# Shaping a minibinder against adenine phosphoribosyltransferase

A tyrosine projects from a loop of adenine phosphoribosyltransferase from Actinomycetes, and two helices of a 69-residue minibinder gather around it. This purine salvage enzyme is our target.

Target sequence: MTDTVPTRARIDALRRTHIAEYPDFPTPGVLFRDITPLLRDAAALREIIQHWKTLLPEGVEYIVGTEARGFVLGAPLAYEIGAGFIPVRKAGKLPGRPAALRYDLEYGSAEIEIPENSLPAGARTLLVDDLLATGGTAAATLELTRRFGVEVLGATFLLELAGLGGREQLPDVPLSAVWTIEN

Starting binder: SASAEESARNKEIFRRVVKYAQERFGDGELVQEIYDSVVENKENPTLEDLQKALAILSEDTGFFFTVLD

Predicted structure:
Amino acid sequence: MTDTVPTRARIDALRRTHIAEYPDFPTPGVLFRDITPLLRDAAALREIIQHWKTLLPEGVEYIVGTEARGFVLGAPLAYEIGAGFIPVRKAGKLPGRPAALRYDLEYGSAEIEIPENSLPAGARTLLVDDLLATGGTAAATLELTRRFGVEVLGATFLLELAGLGGREQLPDVPLSAVWTIEN
Amino acid sequence: SASAEESARNKEIFRRVVKYAQERFGDGELVQEIYDSVVENKENPTLEDLQKALAILSEDTGFFFTVLD
């Protein structure tokens, strides 16, 4: 079996066919996008994972994914590249003495946790989530992960919504996205 | 700055999206805080405010909402 990396044109076609768009839902003036068609199609999902692998730095030992869709995408990606997977959960769900971080967003605040002793110092670590837009959750995950003394090799996303300051929340961290949507 | 009519439309759009998310995921603290910030605590939310609020909601809930161009 030949490992053929899908072309950029093929990957862009998959966005159009496997990210469902529902204009004026749930109300006029809103566009809803659903990634379920991608997740449901085993061949398409495999193509996306194969492409995504090519965007990643070498030597990733751990992927850190944020609940809940960072689990859905991060675990398959970790498996494909031979890395371990570390969950970041919303506060109050983990036993023991988890590392925790409360953070402010432009609208609202939240708190996340990572299991105690999840990452050894120096671990080569990659952050994964489904969406980068304003970047608050990703920035909080980066800060929390760094408390373990790890080497964060990058942050990677299925979708990036450009123009909302998300990249600016993650300075000095290499970023990649399978798809970038301009707005 | 947004006109009063535009501001009211932005609030109504956001109110409906939040109601939809709450019916599907229940009433999370962040979802309610976003709602209060845009609808109750901001006198004249602009289109940019709506875009940002929808983006934060999307990053939190897993429903990917944007303004329709």

Binder helices 2 and 3 meet that tyrosine, target Tyr107, while helix 1 and the binder's tail cover the target stretch from Pro23 to Arg33. All structures are computed rather than measured, as is each verdict on whether binding rises, falls or holds. Every candidate makes one change to the template, the best binder so far.

## 1. p.Leu30Phe

Modeling suggests that, with p.Leu30Phe, the binder roughly retains its affinity. In helix 2, leucine rests against target Leu105, Gly108 and Ser109. Phenylalanine exchanges Gly108 for Ala110, apparently an even trade, and the template keeps leucine.

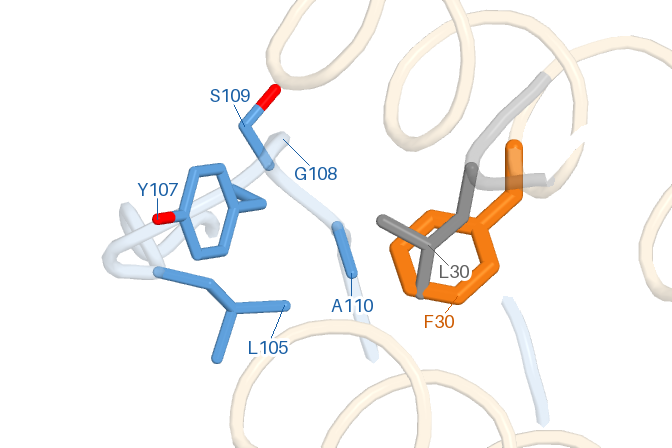
The p.Leu30Phe change, with the old side chain gray, the new one orange, and target residues including Leu105, Ser109 and Ala110 blue. Only one of the repeated predictions is pictured each time, with dashes for its possible hydrogen bonds; some don't hold up in repeat predictions, and the text doesn't count them.

## 2. p.Val67Arg

The change p.Val67Arg is expected to weaken binding. Valine, in the tail's strand, only grazes target Gly29 and Leu31, and arginine grazes Gly29 alone. Such light contacts explain little, though valine's preference for strands may matter. Valine stays.

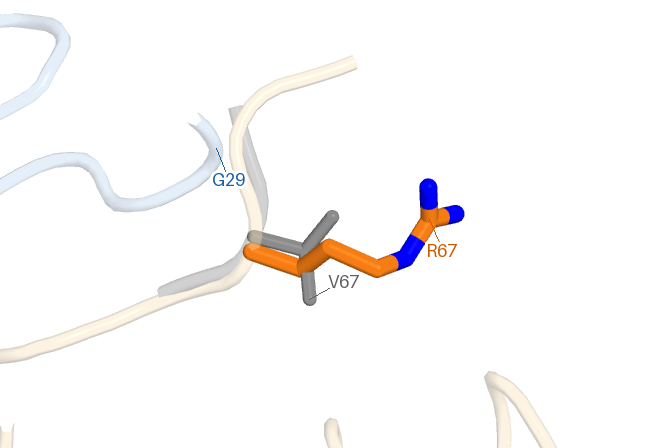
The p.Val67Arg change beside target Gly29.

## 3. p.Asp60Gln

The predicted effect of p.Asp60Gln on affinity is beneficial. Aspartate in helix 3 forms a salt bridge with target Lys90. Glutamine instead hydrogen-bonds to Lys90 through its backbone, bonds to target Tyr103 and Thr137, and lies against target Leu105. The longer, neutral side chain seems to repay the lost charge pair by reaching more partners. This candidate becomes the template.

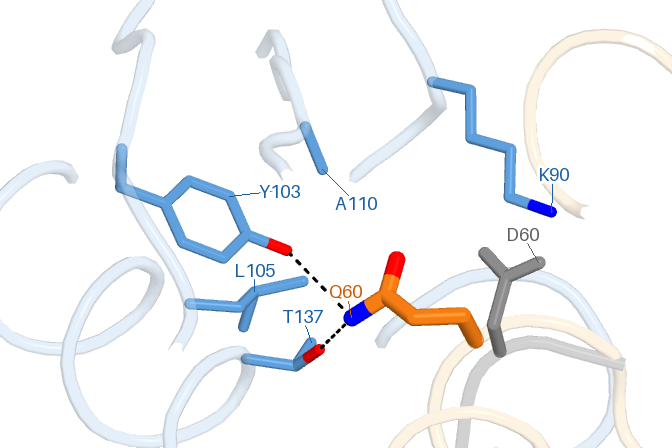
The p.Asp60Gln change among target Lys90, Tyr103, Leu105 and Thr137.

## 4. p.Asn41His

According to the prediction, p.Asn41His makes the binder better at holding the target. Asparagine in helix 2 brushes target Glu106 and Tyr107, and histidine brushes only Tyr107, so the contacts do not explain the gain. His41 joins Gln60 in the template.

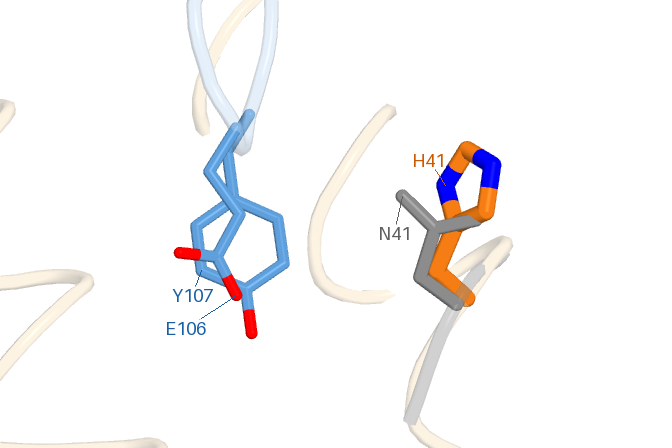
The p.Asn41His change near target Glu106 and Tyr107.

## 5. p.Val17Thr

The p.Val17Thr variant is predicted to bind far more weakly than the template. Valine in helix 1 touches target Pro26 and Val30, whereas threonine keeps only Pro26. The two side chains have similar shapes, so the likely cost is a hydroxyl replacing a methyl on a nonpolar patch.

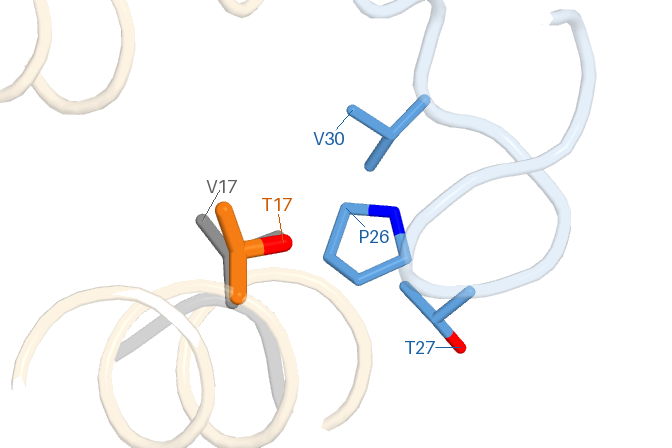
The p.Val17Thr change facing target Pro26, Thr27 and Val30.

## 6. p.Ala55His

Modeling suggests that p.Ala55His costs the binder much of its affinity. Alanine in helix 3 skims target Ala133, Thr134 and Leu164, while histidine presses against Ala133, Leu161 and Leu164. Meanwhile, binder Thr66 loses target Leu161 and its hydrogen bond to target Arg33, and binder Phe64 shifts partners. The ring probably makes its contacts by displacing the tail.

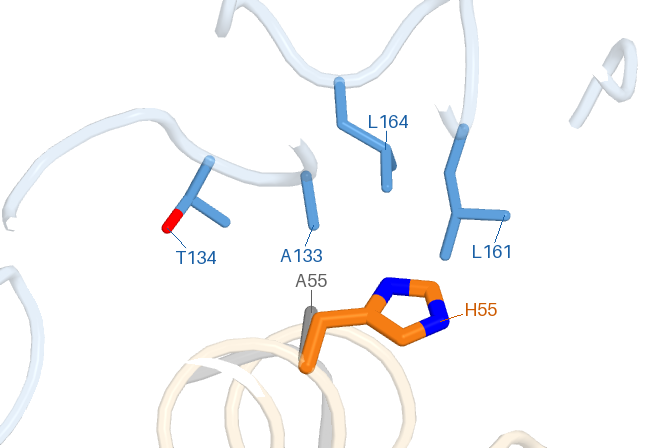
The p.Ala55His change with target Ala133, Leu161 and Leu164.

## 7. p.Ala55Gly

At the same position, p.Ala55Gly is expected to weaken binding. Glycine skims the same target residues as alanine, so the cause may be a more flexible helix. Alanine, which stays, seems to combine small size with good helix support.

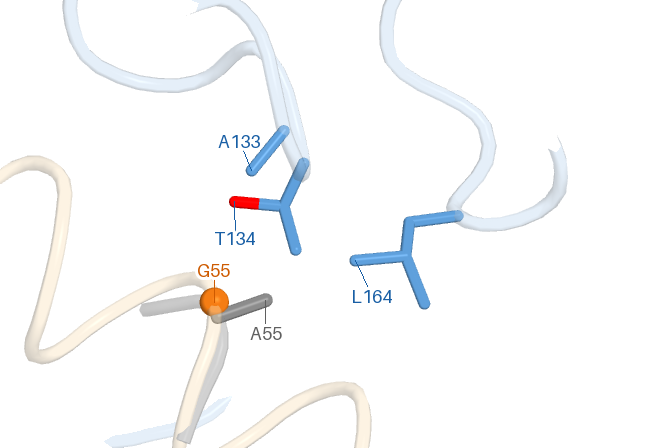
The p.Ala55Gly change with target Ala133, Thr134 and Leu164.

## 8. p.Phe64Ile

The computed effect of p.Phe64Ile on affinity is detrimental. From the loop after helix 3, phenylalanine reaches target Leu131, Leu159 and Ile181. Isoleucine preserves the packing and backbone hydrogen bond with target Arg33 but loses that hydrophobic cluster. Reach evidently matters as well as nonpolar character.

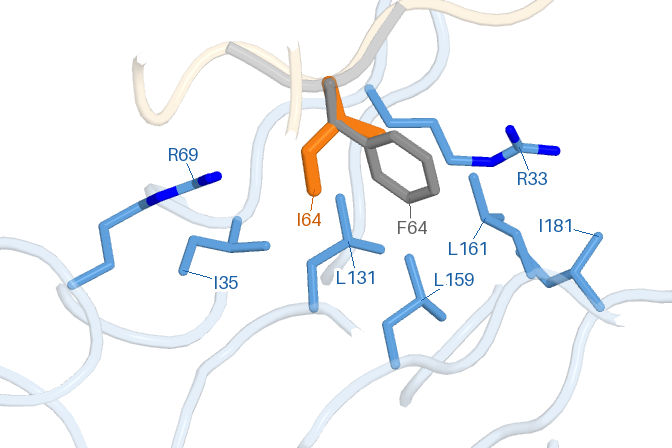
The p.Phe64Ile change among target Arg33, Leu131, Leu159 and Ile181.

## 9. p.Phe63Gly

According to the prediction, p.Phe63Gly leaves the binder about as good at holding the target. This loop position gives up contact with target Phe32 and gains a backbone hydrogen bond to target Arg69, as does binder Thr61. Binder Asp27 also pairs with target Lys90. These polar gains may offset the missing ring. The template keeps Phe63.

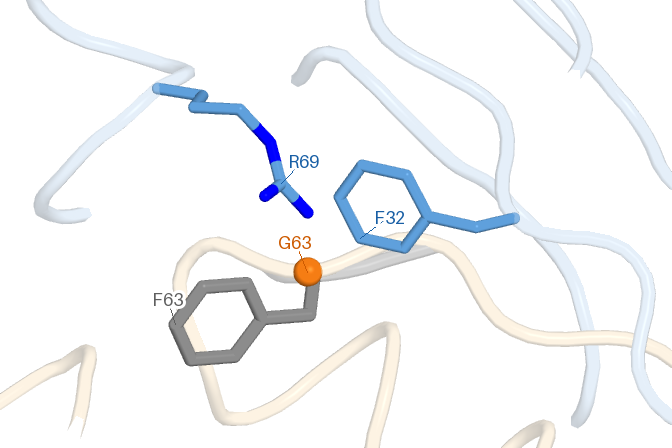
The p.Phe63Gly change near target Phe32 and Arg69.

## 10. p.Leu68Arg

The p.Leu68Arg variant is modeled as a far weaker binder than the template. Near the tail's end, leucine nestles against target Pro23, Asp24, Gly29, Val30 and Leu31. Arginine keeps the backbone bond to Gly29 and adds a salt bridge to Asp24, but loses Leu31. The bridge presumably cannot repay placing a charge in a largely nonpolar niche.

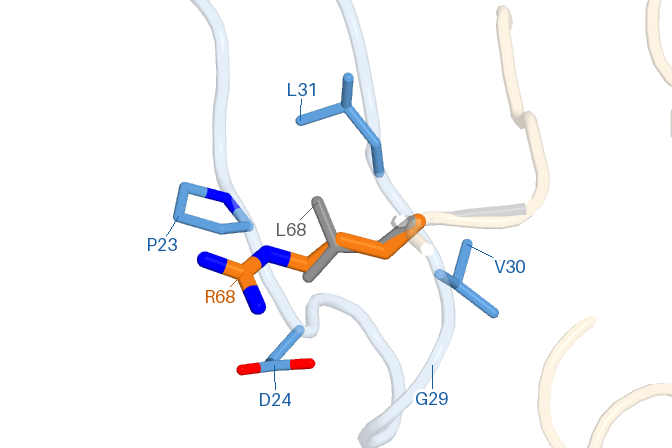
The p.Leu68Arg change beside target Pro23, Asp24 and Leu31.

## 11. p.Arg16His

Modeling suggests that, with p.Arg16His, the binder loses affinity. Both side chains lean from helix 1 onto target Thr27, so the contacts leave the loss unexplained.

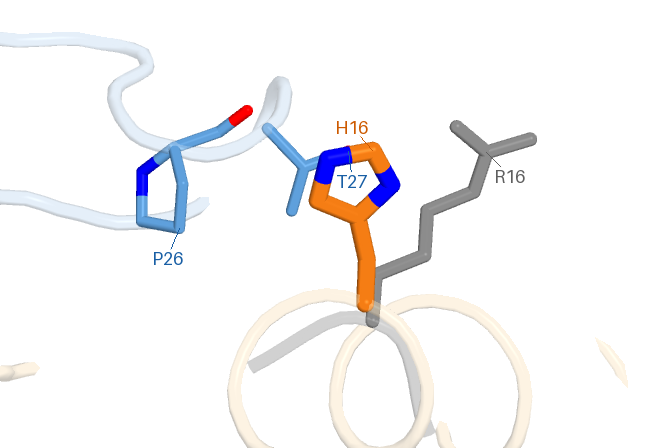
The p.Arg16His change near target Pro26 and Thr27.

## 12. p.His41Asp

The change p.His41Asp is expected to weaken binding greatly. Histidine's light touch on target Tyr107 disappears, and binder Val17 loses target Pro26 and Val30, suggesting a shifted pose. Aspartate resembles the original asparagine in size, so its charge may be responsible, perhaps through repulsion from target Glu106. His41 stays.

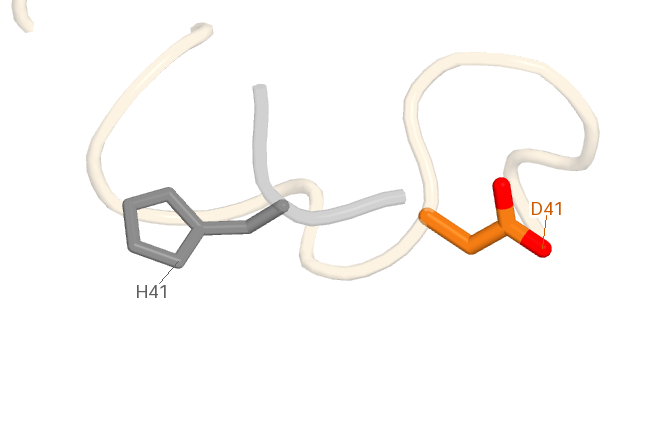
The p.His41Asp change, with the old binder overlaid on the new pose and no target residue close enough to draw.

## 13. p.Arg16Ala

The predicted effect of p.Arg16Ala on affinity is unfavorable. Alanine, like histidine, still meets target Thr27. Arginine's length or charge may contribute something that this contact does not reveal.

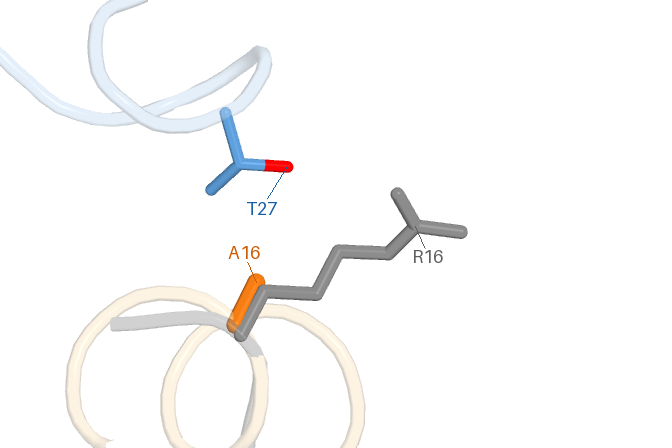
The p.Arg16Ala change beside target Thr27.

## 14. p.Asp49Thr

According to the prediction, p.Asp49Thr makes the binder much worse at holding the target. Aspartate in helix 3 only grazes target Tyr107 in the template, and threonine makes no lasting contact. Farther away, binder Val17 loses target Pro26 and Val30, and binder Tyr20 loses target Phe25. The change may disturb how the helices sit together.

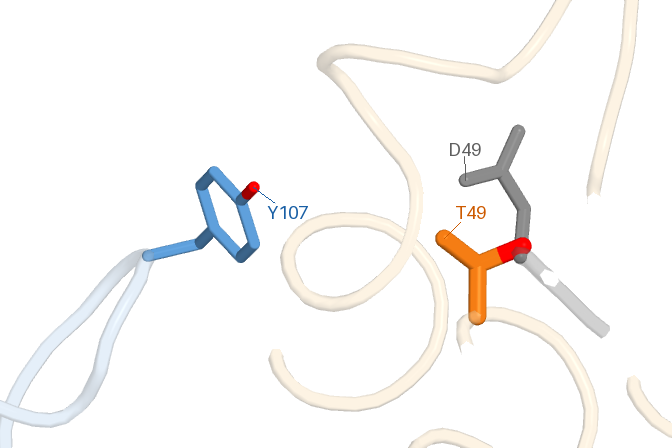
The p.Asp49Thr change near target Tyr107.

## 15. p.Glu59Leu

The p.Glu59Leu variant is predicted to be a much weaker binder than the template. Glutamate in helix 3 fits against target Leu131, Ala133 and Thr134, hydrogen-bonding to the backbone of Ala133, Thr134 and Gly135 and to the Thr134 side chain. Leucine keeps only the Leu131 contact. This target loop probably cradles an anion, which leucine cannot supply.

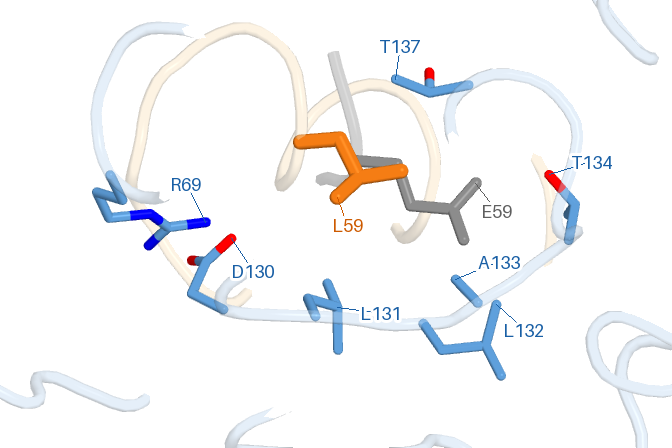
The p.Glu59Leu change with target Leu131, Ala133 and Thr134.

## 16. p.Glu59Asn

Modeling suggests that, with p.Glu59Asn, affinity falls sharply. Asparagine merely skirts target Asp129, Leu131 and Ala133, making none of glutamate's hydrogen bonds. Polarity alone seems insufficient, although length and charge change together here and cannot be separated.

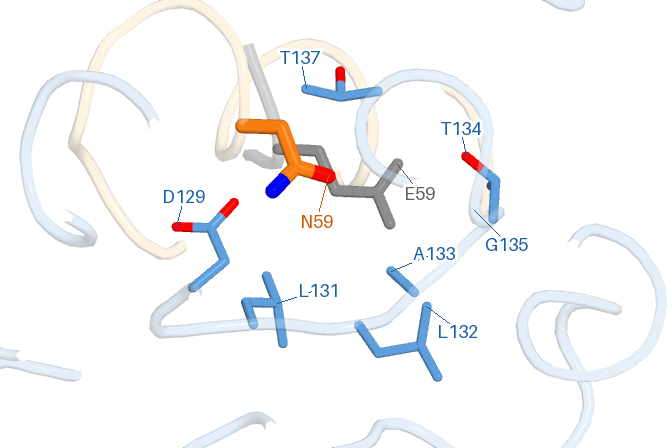
The p.Glu59Asn change with target Asp129, Leu131, Ala133 and Gly135.

## 17. p.Phe65Asp

The change p.Phe65Asp is expected to weaken binding severely. Phenylalanine in the binder's strand covers target Pro26, Val30 and Phe32. With aspartate, the binder cannot be placed reliably, so its contacts are unknown. A small, charged group is plausibly a poor match for this hydrophobic surface.

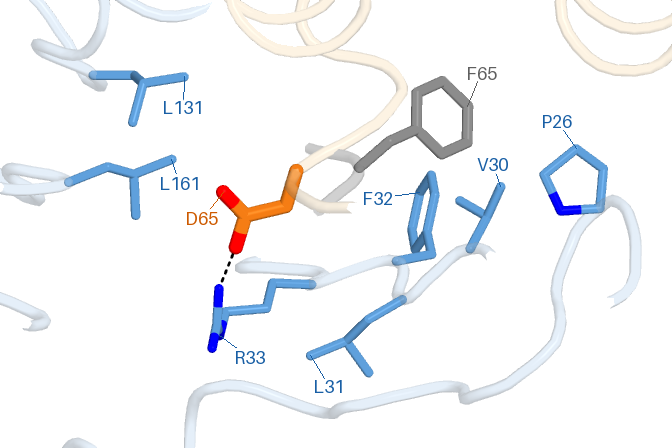
The p.Phe65Asp change with target Pro26, Val30 and Phe32.

## The final design and what the target wants

The best design carries p.Asn41His/p.Asp60Gln. It is predicted to bind far better than the starting binder, and its interface is modeled with confidence.

Final binder: SASAEESARNKEIFRRVVKYAQERFGDGELVQEIYDSVVEHKENPTLEDLQKALAILSEQTGFFFTVLD

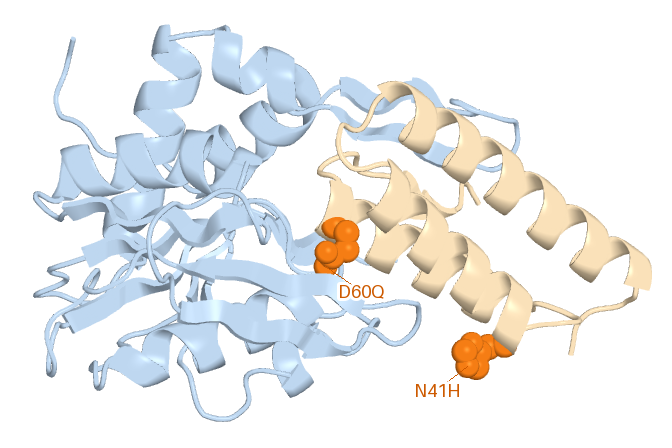
The whole final complex, with the target pale blue, the binder pale orange and the changed side chains as orange spheres.

The predictions favor long polar side chains on binder helix 3: Glu59 to bond with the target loop from Ala133 to Gly135, and Gln60 to reach target Tyr103 and Thr137. They also favor nonpolar cover, with binder Val17 and Phe65 over target Pro26 and Val30, binder Phe64 reaching target Leu131, Leu159 and Ile181, and binder Leu68 against target Leu31. Binder Ser37, Val38, Lys42, Ala53 and Ile56 surround target Tyr107, though no candidate tests them.

For less visible reasons, the predictions prefer Arg16, His41, Asp49 and Val67 in the binder, while positions 30 and 63 each tolerate the one replacement tried. They argue against polar or charged groups on the hydrophobic patches, either bulk or glycine at binder position 55, aspartate at 41, and shorter, uncharged substitutes for Glu59.